Client: The target is a NIPSNAP domain-containing protein from Paenibacillus: MEIKVFIEYKIISEKRDMFMQLLPDLKQNAAEHGGREYKIYEGTDQPNLIVEEFLLQDIERYQMIKAERLNPDSPFWSKHHEHIAGGADKLHIWAFKALE

The starting nanobody, numbered sequentially along its chain, is: EVQLQASGGGLVQAGGSLRLSCAASGRTSGILYMAWFRQAPGKEREFVTAINPYGDLTSYTDSVKGRFTISRDNAKNTVYLEMNSLKPEDTAVYYCATLGGFLLREVRNEKNLHYWGQGTQVTVSS

Structure prediction before any mutation:
């Protein structure tokens, strides 16, 4: 059953330009997990509030990408966390199944 | 902490085959980007092949394409390297390594890999 993943965090203002350099890699990482229809957004009411969304084929893939994104031993994801206001504790990841 | 145990090396004649195993244990969920590197005497360690967490995306250095196959069994937390049509130039210590990479192309660079097995010797006689 296909599911929708959302990933939400706020970027530290001073690190915004460095964060923007990560966008191609964030998209490619989702694709390597089988993600489809990847999109990334910034809030219009809250500057630097970032939301990523994409489709995954099942819960197993969701659990794997969630564990990877939160892995403190990954140099890339540790670097990503350094761009987040409040660090990894403020990296919010959810998955939803469609009701219709 | 992840611990890696590489095994399956040995002495084989040119044209022969070997199968290496890399078992992961410790703080692993059993799903990791895994890579094989090799180091011949007097040479720098070089990338051989890598596999994503699901086993459906792989990468190979050119000199082993068509002869080597990487696979994984996540129920056993083990990655395999099937080596066929072996040549004397394949003689090396083979190391498995993991973590640090978040894209398959990133695990080709040994600087991105945090955990390394002790290696297993493969010797191919002519």
């Amino acid at each position: 059953m296909e599911i929708k993943v959302f990933i939400e965090y706020k970027i530290i203002s001073e690190k915004r330009d460095m964060f923007m350099q990560l966008l191609p890699d964030l998209k490619q990482n989702a694709a390597e997990h089988g993600g489809r229809e990847y999109k990334i957004y910034e809030g219009t009411d809250q500057p630097n509030l970032i939301v990523e969304e994409f489709l995954l084929q099942d819960i197993e893939r969701y659990q794997m990408i969630k564990a990877e994104r939160l892995n403190p031993d990954s140099p890339f994801w540790s670097k990503h966390h350094e761009h987040i206001a409040g660090g990894a504790d403020k990296l919010h990841i959810w998955a939803f199944k469609a009701l219709e | 902490e992840v611990q890696l145990q590489a095994s399956g090396g040995g002495l084989v004649q040119a044209g022969g085959s070997l199968r290496l195993s890399c078992a992961a244990s410790g703080r692993t969920s059993g799903i990791l980007y895994m890579a094989w590197f090799r180091q011949a005497p007097g040479k720098e360690r070089e990338f051989v092949t890598a596999i994503n967490p699901y086993g459906d995306l792989t990468s190979y250095t050119d000199s082993v394409k068509g002869r080597f196959t990487i696979s994984r069994d996540n129920a056993k937390n083990t990655v395999y390297l099937e080596m066929n049509s072996l040549k004397p130039e394949d003689t090396a210590v083979y190391y498995c390594a993991t973590l640090g990479g978040f894209l398959l192309r990133e695990v080709r660079n040994e600087k991105n890999l945090h955990y390394w097995g002790q290696g297993t010797q493969v010797t191919v006689s002519s």

Consultant: Every structure and outcome here is an in silico prediction from a model of the interface, not a measurement.

Client: What does S29T+L32F+L103I do? Binder S29 and L32 in CDR1 have no stable contact, while L103 in CDR3 lies against target D25, Q28, N29 and E32.

Consultant: The modelled interaction gets stronger, making this the current lead. I103 keeps those contacts except D25, and binder L104 now rests against target E32. T29 and F32 still make no lasting contact, and no single substitution can take the credit.

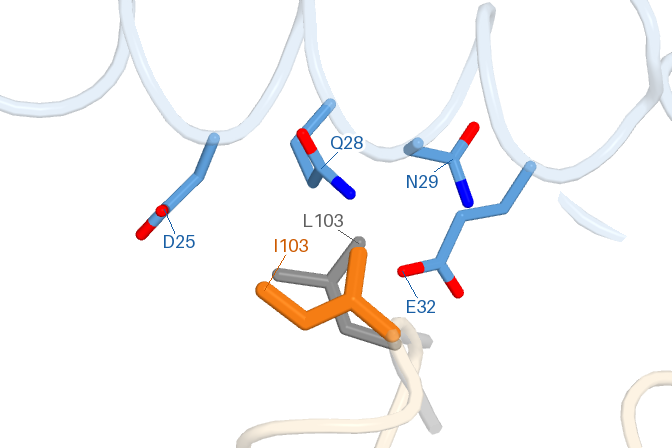
L103I near target D25, Q28, N29 and E32, with the old side chain gray, the new one orange and target residues blue. Each close-up shows one of several predicted models, with close polar atoms joined by dashes; only those that persist from model to model count as bonds in the text.

Client: And Y33D+G100N+R105H? Binder Y33 hydrogen-bonds to target E32, G100 grazes P75, and R105 forms a salt bridge with D25.

Consultant: That is a large predicted loss, with no reliable placement of the binder. Putting aspartate near a glutamate and removing a salt-bridging arginine may both suit this acidic helix poorly.

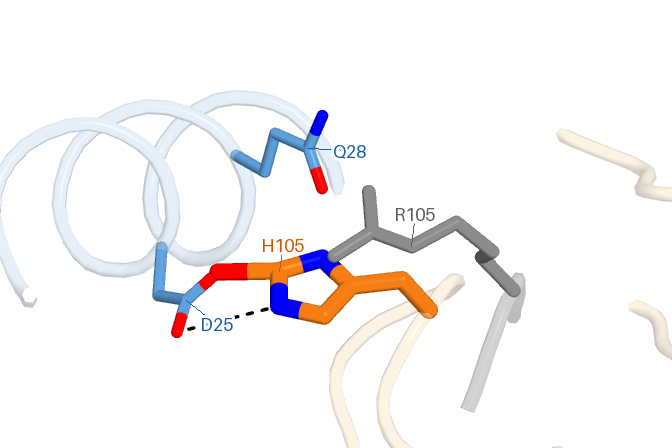
R105H near target D25 and Q28.

Client: What about R27H+Y54L+H114L? Binder R27 pairs with target D73, and H114 touches P75. Y54 in CDR2 hydrogen-bonds to target H33 and lies against H33, R61 and M64.

Consultant: It comes out far behind in the prediction, and the model cannot settle on a complex. Losing the arginine's charge or the tyrosine's ring and hydroxyl could explain it, but the effects are not separable.

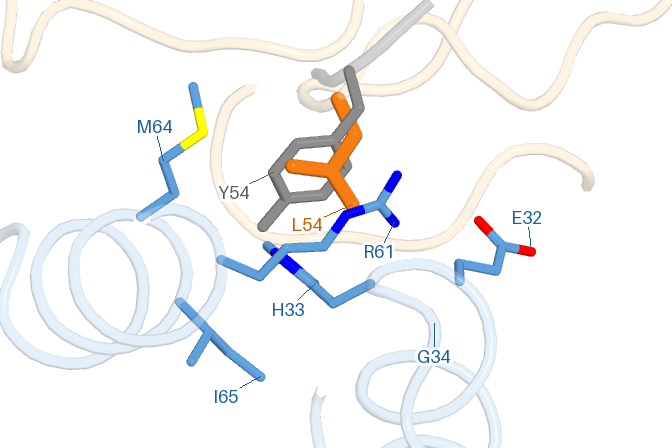
Y54L near target H33, R61 and M64, with the variant laid onto the earlier design's pose.

Client: How does Y33I+Y54F+F102Y fare? Binder Y33 and Y54 hydrogen-bond to target E32 and H33, respectively. F102 contacts D25 and F76, with a backbone hydrogen bond to N29.

Consultant: Predicted affinity decreases sharply, leaving no trustworthy pose. Both hydrogen-bonding hydroxyls disappear, and another appears beside the nonpolar F76. Any of these could be costly.

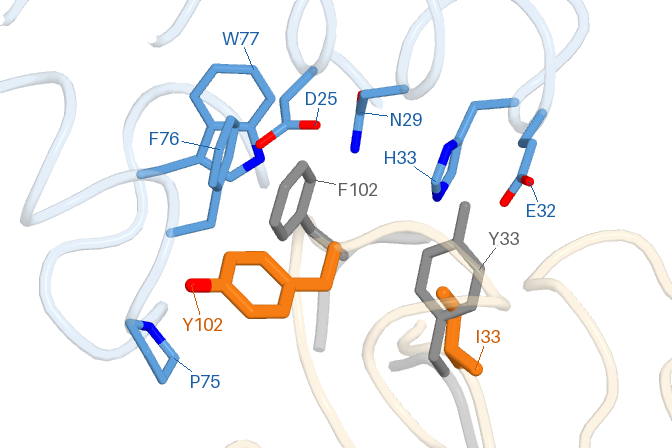
F102Y and Y33I near target N29, E32, H33 and F76.

Client: And F102I alone, at that same spot by target D25, N29 and F76?

Consultant: A predicted gain, and it becomes the current lead. I102 keeps the backbone bond and nestles against D25, N29, F76 and W77. Elsewhere, binder F32 reaches target N71, P53 reaches M64, and Y54 bonds to the backbone of R61. The smaller branched side chain may let the loops seat more closely.

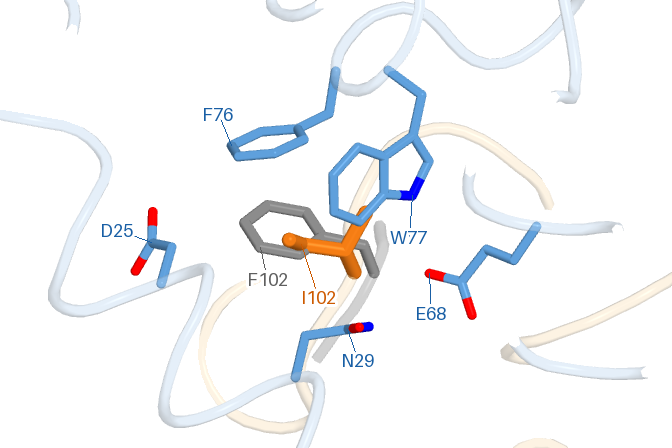
F102I near target D25, N29, F76 and W77.

Client: What happens with L57R? This CDR2 leucine leans on target E32.

Consultant: The modelled interaction gets much weaker. R57 still touches E32 but forms no salt bridge, while binder F32 loses N71 and P53 loses M64. Leucine's shape probably serves this position better than an opposite charge does.

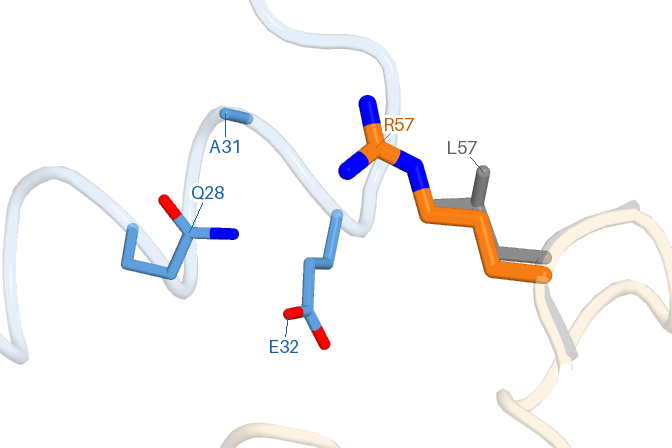
L57R near target Q28, A31 and E32.

Client: And D56L+L104A+Y115H? Binder D56 has a salt bridge with target R61, L104 meets E32 through packing and a backbone hydrogen bond, and Y115 brushes D73.

Consultant: The variant falls far behind in the prediction, with no dependable binding geometry. Leucine cannot pair with R61 and alanine offers less surface. Both are plausible causes, though neither is isolated.

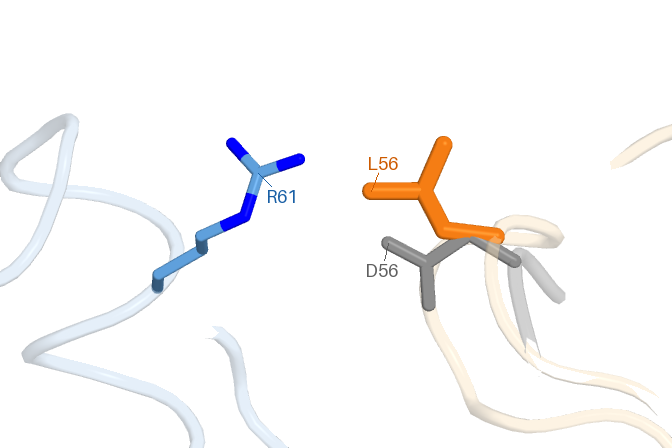
D56L near target R61.

Client: What about P53S+I102F+H114L? Binder P53 touches target M64, I102 sits against D25, N29, F76 and W77, and H114 rests on P75.

Consultant: Predicted affinity increases, and all three pass into the current lead. S53 and F102 keep their predecessors' contacts, while L114 only skims D73. Binder F32 trades N71 for target E32 and H33, and L99 reaches S74. Binder Y33 loses its packing against E32, and Y54 its bond to R61's backbone. Since isoleucine was preferred at 102 earlier, the benefit may come from the other substitutions.

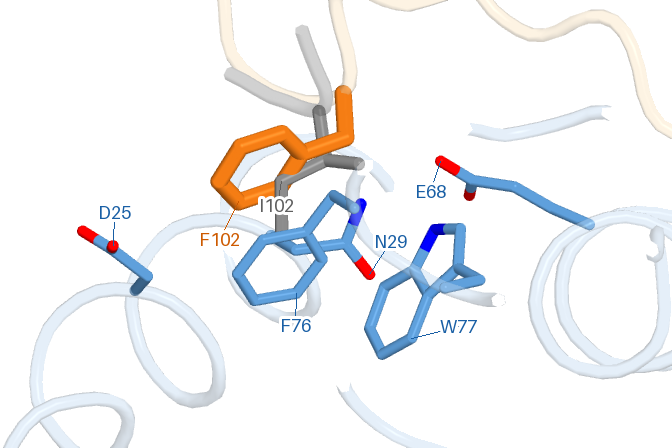
I102F near target D25, N29, F76 and W77.

Client: How does S53R do? The serine touches target M64.

Consultant: It comes out behind in the prediction. R53 still touches M64, so the contacts do not explain the loss. A long, charged side chain may be awkward beside methionine, where compact proline and serine both fit.

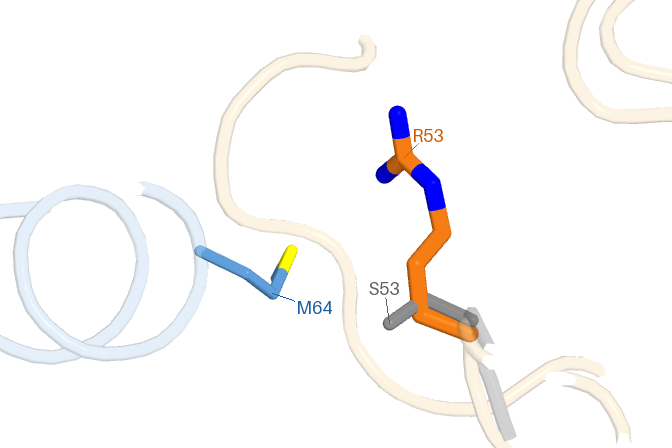
S53R near target M64.

Client: And L99D? This CDR3 leucine lies against target D73 and S74.

Consultant: The prediction is essentially unchanged, so the current lead keeps leucine. D99 replaces those contacts with a hydrogen bond to target N71, apparently an even trade along this polar loop.

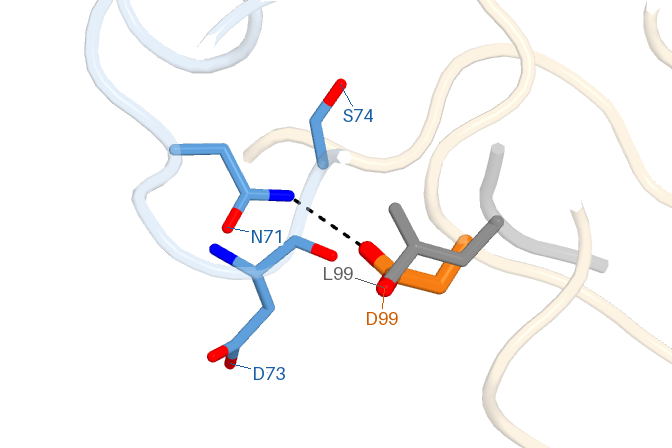
L99D near target N71, D73 and S74.

Client: What does F32Y do? Binder F32 sits among target E32, H33 and E68.

Consultant: It brings a large predicted loss. Y32 keeps H33 and E68 and hydrogen-bonds to the backbone of target E32, but binder N52 loses its own bond to that backbone. Binder S53 also loses M64, and L99 loses D73. The site seems sensitive to side-chain shape, with the added hydroxyl displacing an existing partner.

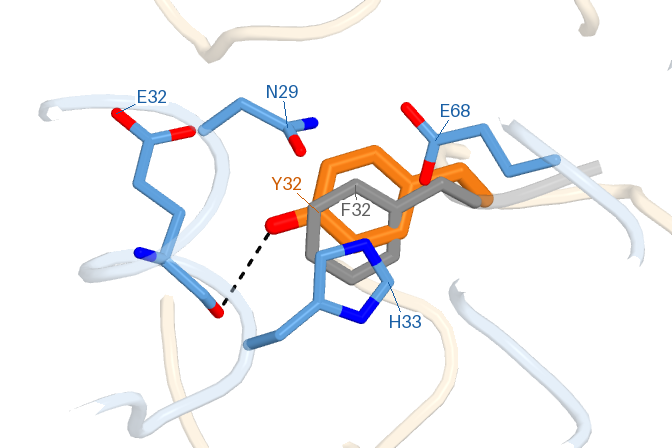
F32Y near target N29, E32, H33 and E68.

Client: What about F102I in this background? Binder F102 contacts target D25, N29, F76 and W77, and its backbone bonds to N29.

Consultant: The modelled interaction gets stronger, so this is now the current lead. I102 retains all those contacts. Binder R27 and Y115 gain packing against target D73, and G30's backbone bonds to N71. Isoleucine again seems to help other loops settle, which supports crediting the earlier gain to P53S, H114L or both.

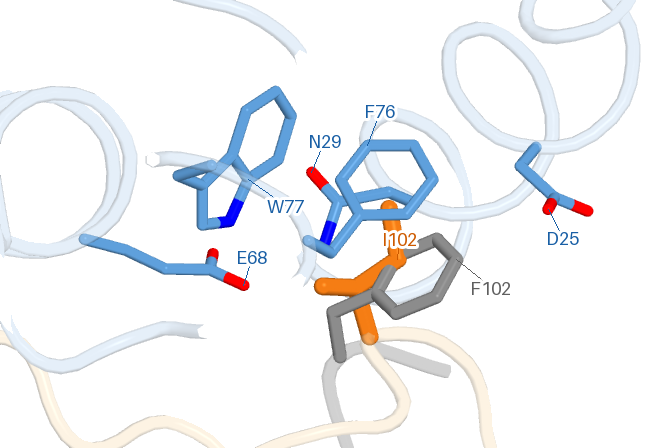
F102I near target D25, N29, F76 and W77.

Client: And F32Y+D56T+Y115R? Binder F32 contacts target E32, H33 and E68, D56 pairs with R61, and Y115 lies against D73.

Consultant: Predicted affinity decreases steeply, and the binder's position becomes uncertain. F32Y was already damaging alone, and threonine cannot keep the salt bridge. The effect of Y115R cannot be read separately.

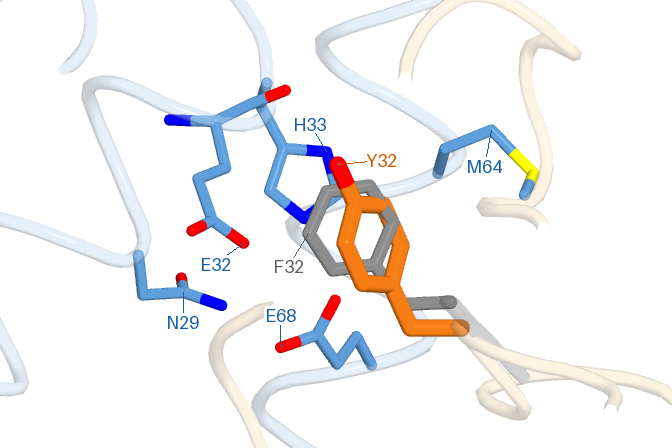
F32Y near target E32, H33 and E68.

Client: How does L57P fare, where the leucine meets target E32?

Consultant: It lands far behind in the prediction. P57 has no stable target contact, binder N52 loses its bond to E32's backbone, and D56 loses R61, although R105 gains a salt bridge with D25. Proline may distort CDR2. Together with the arginine variant, this suggests leucine helps position the neighbouring residues.

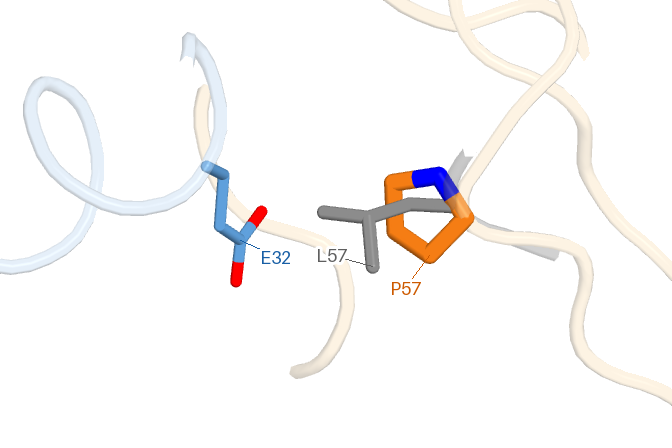
L57P near target E32.

Client: What about I103L? Binder I103 lies along target Q28, N29 and E32.

Consultant: There is no real predicted difference, and isoleucine stays. L103 adds contact with target D25, and binder R105 forms a salt bridge there. Either aliphatic side chain appears to fit, and extra contacts need not mean a predicted gain.

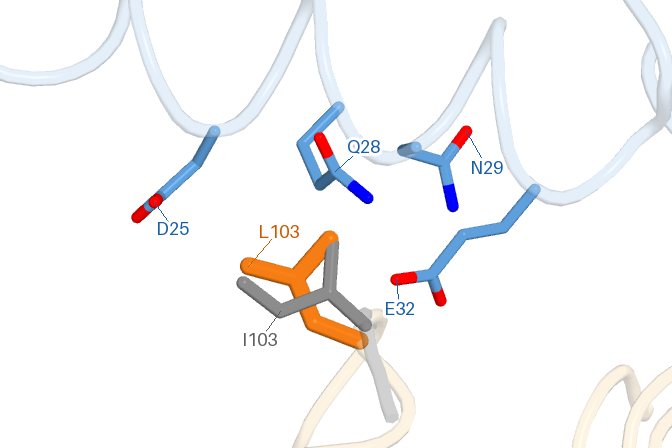
I103L near target D25, Q28, N29 and E32.

Client: And F32V+L99F+E106Q? Binder F32 contacts target E32, H33 and E68, L99 touches D73 and S74, and E106 sits near the like-charged D25.

Consultant: The modelled interaction gets far weaker. Q106 hydrogen-bonds to D25, but V32 loses target E32, and F99 only grazes N71, D73 and P75. The hydrogen bonds from binder G30 and N52 disappear, as does Y115's contact with D73. Poorer fit at 32 or 99 may outweigh any relief of charge repulsion.

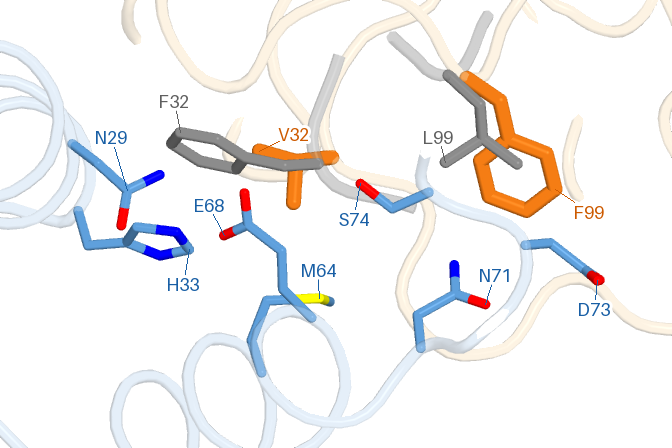
F32V and L99F near target H33, E68, N71, D73 and S74.

Client: Which design is best overall?

Consultant: The current lead, carrying S29T+L32F+P53S+F102I+L103I+H114L. It comes out far ahead of the start in the prediction, with a confidently modelled interface: EVQLQASGGGLVQAGGSLRLSCAASGRTTGIFYMAWFRQAPGKEREFVTAINSYGDLTSYTDSVKGRFTISRDNAKNTVYLEMNSLKPEDTAVYYCATLGGIILREVRNEKNLLYWGQGTQVTVSS

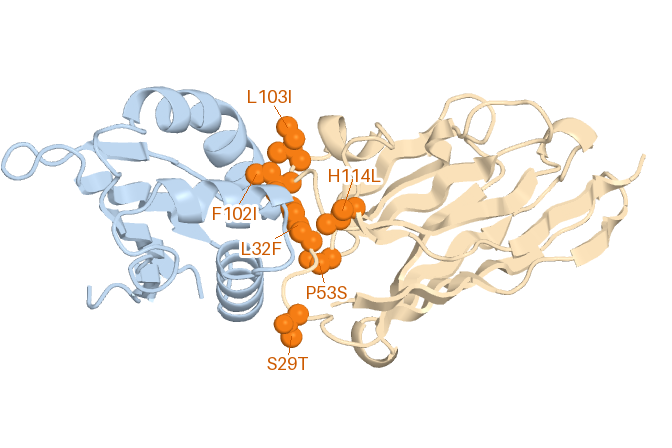
The final complex, with the target pale blue, the binder pale orange and side chains that differ from the start as orange spheres.

Client: What does this target want from a binder?

Consultant: The predictions favor close nonpolar packing along its helices, edged with polar bonds. Target E32 is the hub: binder F32, L57 and I103 lie against it, Y33 and the L104 backbone hydrogen-bond to it, and N52 bonds to its backbone. Phenylalanine is favored over tyrosine at binder 32, leucine at 57, and either isoleucine or leucine at 103. The best-supported improvement is isoleucine at 102, beside target F76 and W77.

Around target H33, R61 and M64, the favored design has a compact residue at 53, tyrosine at 54 and aspartate at 56. At the target's N71 to P75 stretch, it uses R27's salt bridge, backbone bonds from T29 and G30, and packing by L99, L114 and Y115, with aspartate tolerated at 99. The case for keeping R27, Y33, Y54 and D56 rests on their contacts and on combined variants, so it is less certain.

The predictions argue against arginine at 53 or 57, proline at 57 and tyrosine at 32. They also warn against gaining a local contact at the expense of those its neighbours make.